Student: What surface does this nanobody cover on its target, a response regulatory domain-containing protein from Eubacteriales?

The target sequence is: MRRIVLDAQYSVMTSALTMALKHGRPDFQVQNAGPKTKDIVKLCRSCRADVLLLEVCPHPPRTLQDRLLLANDLRDVCPHCKTVLLVDEAEYPELATAVCLAKKDHIVDDFVYASVSPAYLSAMMDTL

The starting nanobody is: EVQLVESGGGLVQAGGSLRLSCVASGITSDIFWMAWYRQPPGNERDWVATIFISNRNYADSVKGRFTVSRDNAKNTLYLQMNSLEPEDTATYYCWDVENLIWGQGTLVTVSS

Predicted complex (target, then binder):
Amino acid sequence: MRRIVLDAQYSVMTSALTMALKHGRPDFQVQNAGPKTKDIVKLCRSCRADVLLLEVCPHPPRTLQDRLLLANDLRDVCPHCKTVLLVDEAEYPELATAVCLAKKDHIVDDFVYASVSPAYLSAMMDTL
Amino acid sequence: EVQLVESGGGLVQAGGSLRLSCVASGITSDIFWMAWYRQPPGNERDWVATIFISNRNYADSVKGRFTVSRDNAKNTLYLQMNSLEPEDTATYYCWDVENLIWGQGTLVTVSS
Repeated sequence: MRRIVLDAQYSVMTSALTMALKHGRPDFQVQNAGPKTKDIVKLCRSCRADVLLLEVCPHPPRTLQDRLLLANDLRDVCPHCKTVLLVDEAEYPELATAVCLAKKDHIVDDFVYASVSPAYLSAMMDTL
Repeated sequence: EVQLVESGGGLVQAGGSLRLSCVASGITSDIFWMAWYRQPPGNERDWVATIFISNRNYADSVKGRFTVSRDNAKNTLYLQMNSLEPEDTATYYCWDVENLIWGQGTLVTVSS
């Protein structure tokens, strides 16, 4: 069983991600967080999250800076929780490059593009 | 308005050295996440090096030969390039990763 906390800008995206994750792995526990950093960190701690999946966009409170500061705070509170960024590479290609670099620099544990297949996403959540 | 201006490129023989500079102008409190990329002629832009706070990372192809550093008092990012090879020929760009701002580039040509 994997415990996944996620935050995305739109409820449609949240629902799609939850459905994609649970389709092949109904044993996954998926919880939607709100946008506030303190609430996300608190939820991850209280549910002992294995993975935090965060959408990144150019606008507060979901900017790359917002998410990197959150990931840094999370390391102090939930050191076993892995951070994965999600970015719409077609809409925000320069942001997607920065997200890839965040993984390369070991600032976050991994990333996915919005075009990711459900099977690939589930496999990543299971192995992190 | 934040702008990045690279300088220090030029023609150098294989085995030589160059130091590139990237000066940030405009409103910025700190330069803490900056990168160097390069675009060889007719190819895509490739990552070279990153500086994040005190952490520095390099592409395998330049590790041991290139060094990234910064001077916050001058708002300047540096790339020291040693033991240059013809494969290092490219236009070099600095990138403010957090703000998604690119410089205009400086050309480095390494002759054999």

Tutor: It covers a mostly helical patch, where hydrophobic target residues such as Leu64, Leu68, Leu101 and Ile107 lie beside polar Gln65 and Asp105. Every structure and binding effect here is computed rather than measured. Numbering runs sequentially along each chain and follows no antibody scheme.

Student: What does the binder mutation p.Ala35Ser do in CDR1?

Tutor: It is predicted to be harmful. Ala35 only grazes target Leu101, and the variant cannot be placed reliably on the target. A hydroxyl may be unwelcome beside that leucine, but this is an inference.

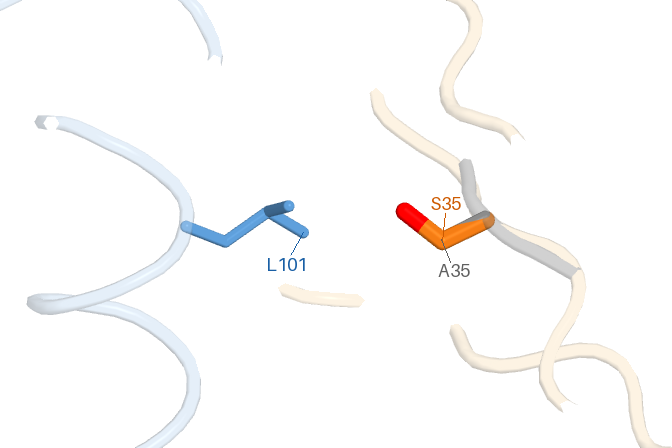
Binder p.Ala35Ser is laid onto the earlier pose, with the old side chain gray, the new one orange and target Leu101 blue. Here and below, any dashes link polar atoms that lie close in one sampled model; the text goes by what most predictions agree on, which may be fewer bonds.

Student: What about p.Val97Met/p.Glu98Gln/p.Leu100Lys in CDR3?

Tutor: Predicted affinity falls relative to the start. In the starting binder, Val97 rests against target Ala98 and Leu101, Glu98 hydrogen-bonds to target Gln65, and Leu100 meets target Leu95. The variant's binding arrangement is uncertain, and no single mutation can be blamed.

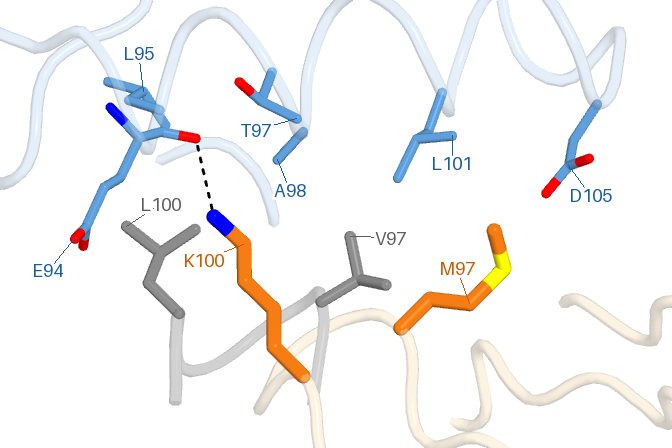
Binder p.Val97Met/p.Leu100Lys is shown with target Leu95, Ala98 and Leu101.

Student: And p.Ala35Val/p.Phe52Leu/p.Asn57Gly, across CDR1 and CDR2?

Tutor: That variant is far inferior to the start by the score, with no dependable model of its complex. It enlarges the residue beside target Leu101, replaces the ring lying on target Ile107, and removes the amide bonded to target Asp105. Any of these could matter.

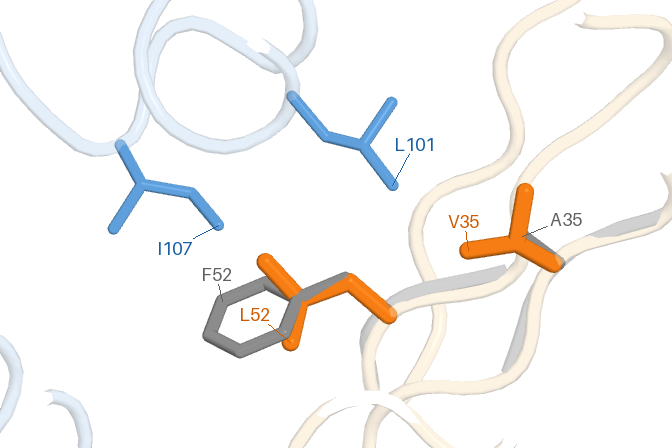
Binder p.Ala35Val/p.Phe52Leu is laid onto the earlier pose near target Leu101 and Ile107.

Student: How does p.Trp95Tyr fare in CDR3?

Tutor: Predicted affinity decreases sharply. Binder Trp95 spans target Thr97, Ala98 and Leu101. The tyrosine's contacts are unresolved, but its smaller ring may cover this stretch of helix less well than the broad indole.

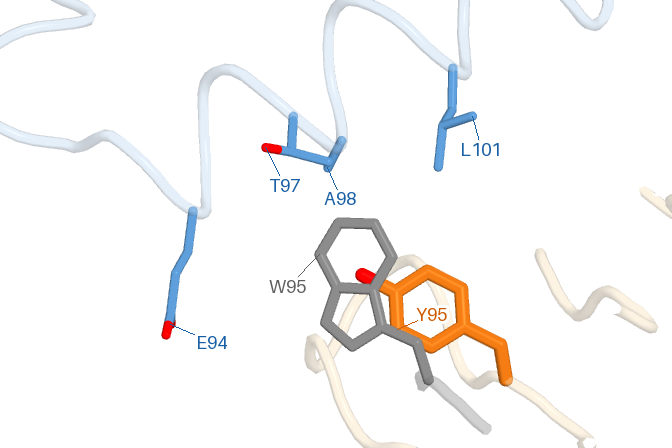
Binder p.Trp95Tyr appears with target Thr97, Ala98 and Leu101.

Student: What happens with p.Leu100Ile?

Tutor: It is inferior by the score, so the start remains the best design so far. Binder Leu100 leans on target Leu95, whereas the variant has no trustworthy placement. Both side chains are hydrophobic and equal in size, which suggests that the position of the branch matters.

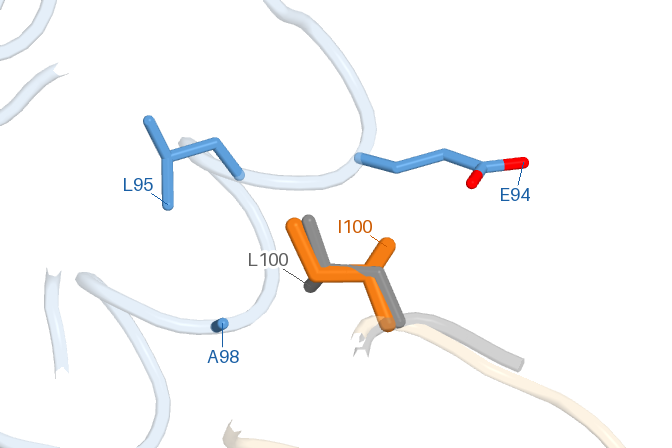
Binder p.Leu100Ile is shown with target Glu94, Leu95 and Ala98.

Student: And p.Trp33His/p.Phe52Tyr/p.Leu100Asn, with a mutation in each CDR?

Tutor: The combination is predicted to be very harmful. Binder Trp33 lies against target Leu64, Leu68, Leu101, Ala102 and Ile107 and hydrogen-bonds to Asp105. All three replacements add polarity where the binder meets hydrophobic residues, a plausible cost, though the model is too uncertain to show new contacts.

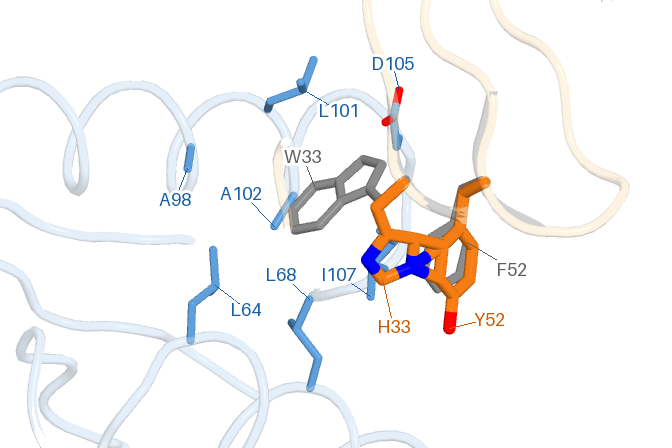
Binder p.Trp33His/p.Phe52Tyr is laid onto the earlier pose near target Leu68, Asp105 and Ile107.

Student: What does p.Phe32Asn/p.Trp33Ile/p.Val97Tyr do?

Tutor: Predicted affinity rises greatly, making this the best design so far. The binder shifts, and its Tyr97 takes over much of Trp33's role. Where valine meets target Ala98 and Leu101, tyrosine reaches Leu64, Leu68, Ala102 and Ile107 and hydrogen-bonds to Asp105. A ring with a polar tip seems well suited to a hydrophobic patch edged by an acid.

Binder Ile33 now lies on target Gln65, Leu68 and Leu69, and Asn32 touches Gln65 and Leu69, whereas Phe32 has no stable partner. Binder Phe52 gains target Asn72, and Ile53 gains Leu69. Binder Trp47 trades target Leu101 and Lys104 for Asp105, against which binder Thr50 stops packing. The mutations arrive together, so the gain belongs to the set.

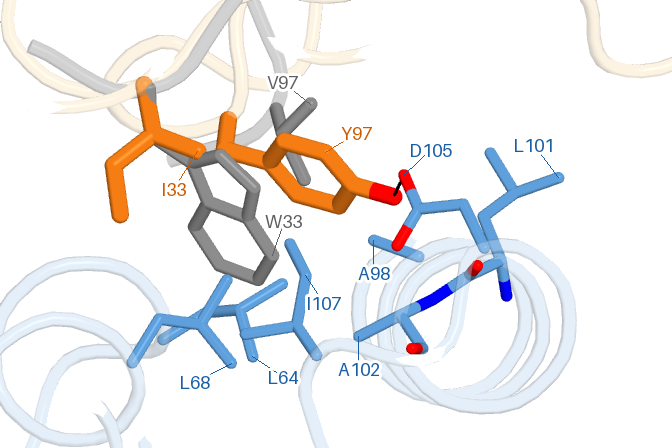
Binder p.Trp33Ile/p.Val97Tyr is shown near target Leu64, Leu68, Asp105 and Ile107, with the old binder laid onto the new pose.

Student: With those three carried forward, what about p.Tyr97His?

Tutor: It is far inferior by the score. Histidine keeps the hydrogen bond to target Asp105 and touches Leu101, but loses Leu64. Binder Asn32 and Ile33 also stop packing against target Gln65, and Leu100 leaves target Leu95, although CDR2 gains contacts. The hydrogen bond alone seems insufficient, and tyrosine's reach probably matters.

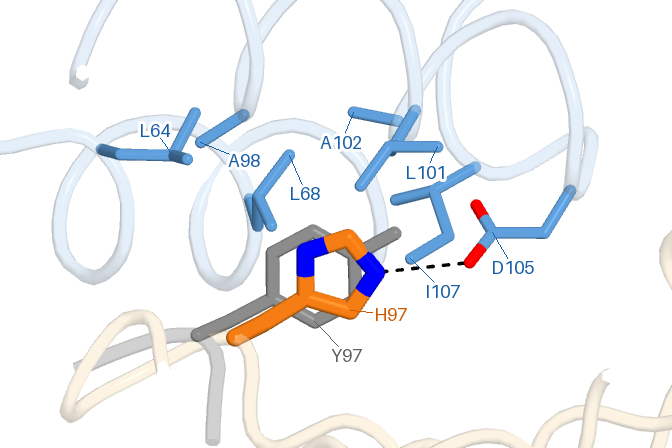
Binder p.Tyr97His appears with target Leu64, Leu68, Leu101 and Asp105.

Student: And p.Ile33Ala?

Tutor: Predicted affinity falls steeply. No reliable complex emerges, but a methyl group is probably too short to replace isoleucine against target Gln65, Leu68 and Leu69.

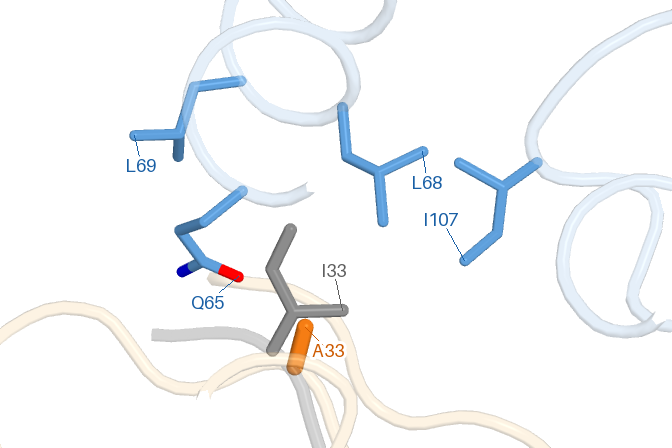
Binder p.Ile33Ala is shown with target Gln65, Leu68 and Leu69.

Student: What does p.Leu100Asn do by itself?

Tutor: It is predicted to be strongly harmful. Where the asparagine sits is uncertain, but a polar amide would be a poor substitute against target Leu95. Together with the isoleucine result, this suggests that both leucine's shape and its hydrophobicity count.

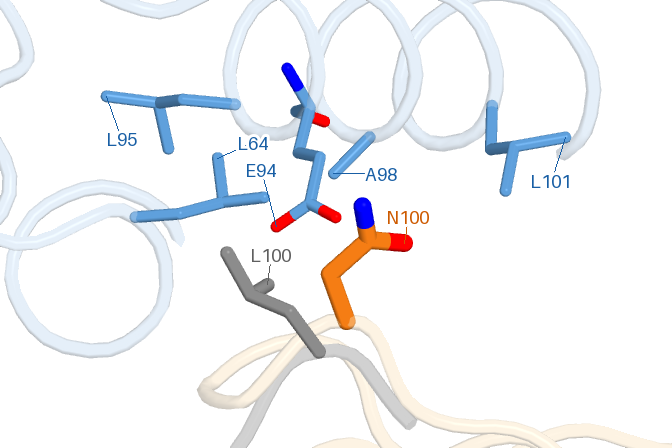
Binder p.Leu100Asn is laid onto the earlier pose near target Leu95 and Ala98.

Student: How about p.Glu98Lys in CDR3?

Tutor: Predicted affinity increases greatly, and Lys98 joins the best design so far. Glutamate both touches and hydrogen-bonds to target Gln65, while lysine keeps only the packing. Elsewhere, binder Trp47 gains a hydrogen bond to target Asp105, and binder Asn32 loses its contact with Gln65. The new bond or the reversed charge may contribute, but no salt bridge appears, so the contacts do not fully explain the gain.

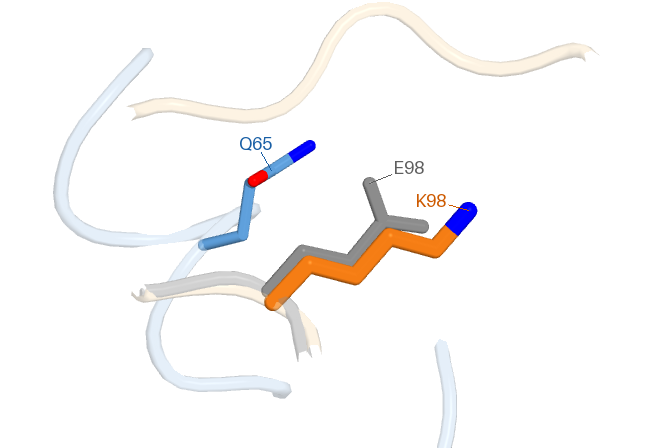
Binder p.Glu98Lys appears beside target Gln65.

Student: What follows from p.Thr50Gly in CDR2?

Tutor: Predicted affinity decreases. In the best design so far, Thr50 sits against target Asp105 and hydrogen-bonds to it. Glycine has no side chain and makes no lasting contact, which probably accounts for the loss.

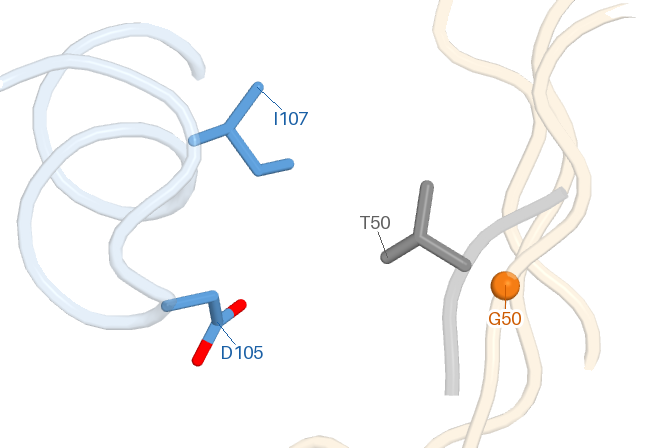
Binder p.Thr50Gly is shown with target Asp105 and Ile107.

Student: And p.Ile33Trp/p.Ser54Arg/p.Leu100Met?

Tutor: By the score, it is far inferior. Tryptophan keeps target Leu68 and Leu69 but loses Ile33's packing and backbone hydrogen bond with Gln65. Binder Ser54 brushes target Asn72, whereas arginine finds no steady partner. Methionine retains target Leu95 and adds Ala98, while binder Tyr97 loses target Leu64. Tryptophan may fit poorly now that Tyr97 occupies its former site, but this variant cannot isolate that effect.

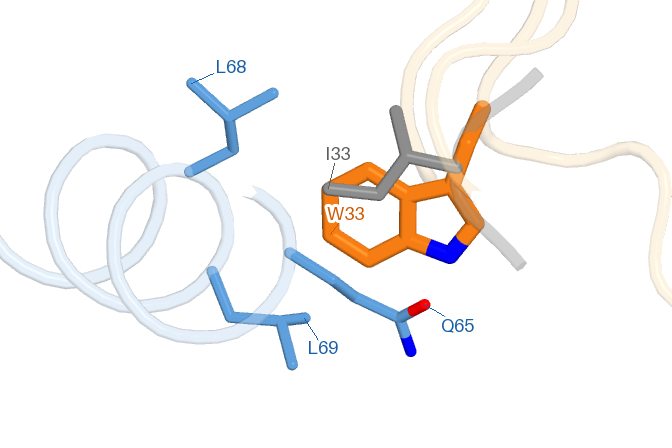
Binder p.Ile33Trp appears with target Gln65, Leu68 and Leu69.

Student: What does p.Thr50Tyr do?

Tutor: It is predicted to be very harmful. Tyrosine rests on target Ile107 and gives up threonine's hold on Asp105. Binder Trp47 loses its hydrogen bond to Asp105 as binder Tyr37 gains one, and Phe52 exchanges target Ile107 for Leu69. The bulky ring seems to disturb its neighbours.

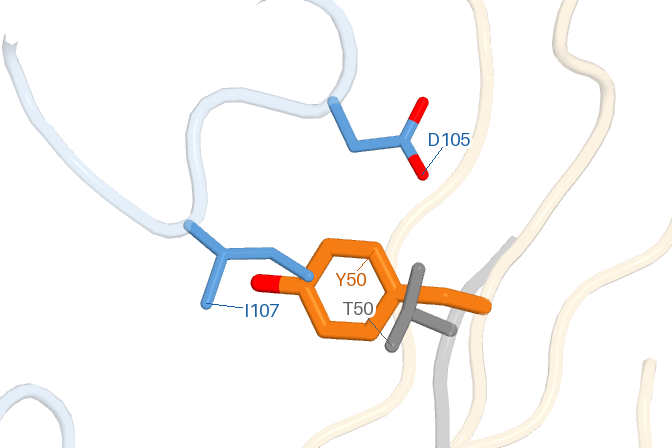
Binder p.Thr50Tyr is shown with target Asp105 and Ile107.

Student: What about p.Ile31Asn in CDR1?

Tutor: This mutation is predicted to be helpful and is carried forward. Both residues hydrogen-bond to target Gln65 through the binder's backbone, so the contacts leave the gain unexplained.

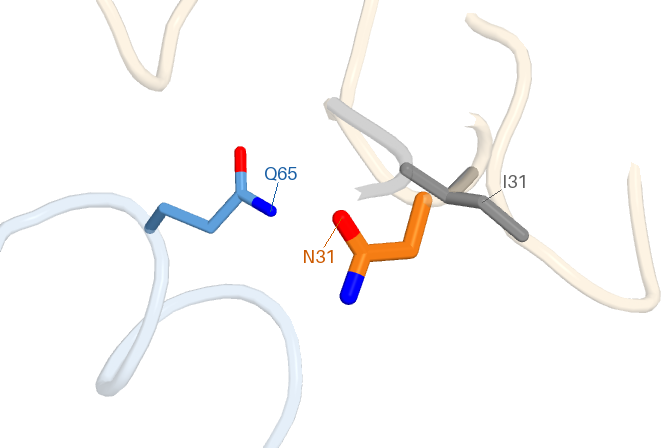
Binder p.Ile31Asn appears beside target Gln65.

Student: And p.Thr50Lys?

Tutor: Predicted affinity falls a long way. Lysine might be expected to pair with the acid of target Asp105, but it bonds to that residue's backbone and lies against Ile107, losing threonine's packing on Asp105. Binder Trp47 loses its bond to Asp105 and its contact with target His106, while binder Tyr37 switches from the backbone of target Leu101 to Asp105. Taken with glycine and tyrosine, this suggests that the position suits a small hydrogen-bonding side chain.

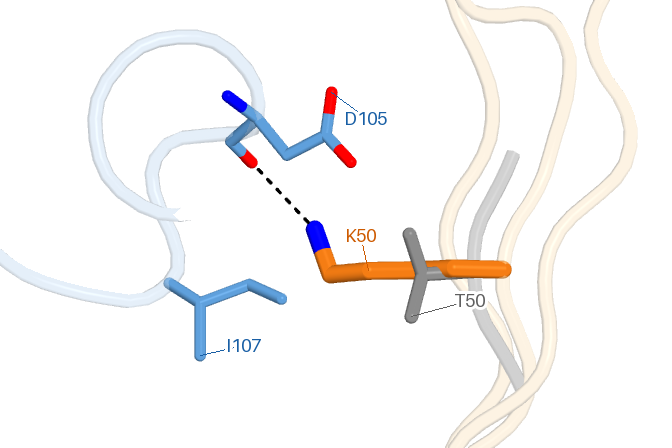
Binder p.Thr50Lys is shown with target Asp105 and Ile107.

Student: Which design is best overall?

Tutor: The one carrying p.Ile31Asn/p.Phe32Asn/p.Trp33Ile/p.Val97Tyr/p.Glu98Lys. It is far superior to the start by the score, and its interface is modelled with confidence.

Its sequence is: EVQLVESGGGLVQAGGSLRLSCVASGITSDNNIMAWYRQPPGNERDWVATIFISNRNYADSVKGRFTVSRDNAKNTLYLQMNSLEPEDTATYYCWDYKNLIWGQGTLVTVSS

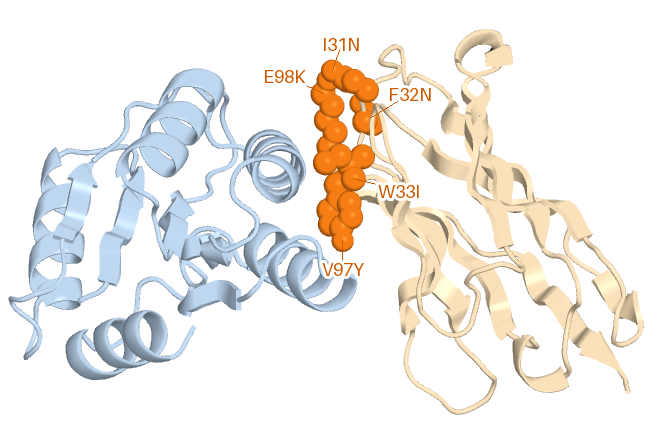
The whole final complex shows the target in pale blue and the binder in pale orange, with side chains that differ from the start as orange spheres.

Student: So what does this target want from a binder?

Tutor: The predictions favor well-shaped hydrophobic cover for its helices. On the binder, that means Tyr97 reaching from target Leu64 to Asp105, broad Trp95 over target Ala98 and Leu101, and Ile33 against target Leu68 and Leu69. Leucine is also preferred at binder position 100, although it is not among the final model's main contacts.

They also favor polar partners around that core. Binder Trp47, Thr50 and Tyr97 hydrogen-bond to target Asp105, and the backbones of Asn31 and Ile33 hold target Gln65, where Lys98 is preferred to glutamate. Binder Phe52 and Asn55 meet target Asn72, while framework Tyr37 and Trp102 cover target Leu101.

The predictions argue against shrinking binder Ile33, Trp95 or Tyr97, putting serine at position 35, changing Leu100's branching or polarity, and either removing Thr50's side chain or replacing it with a large one.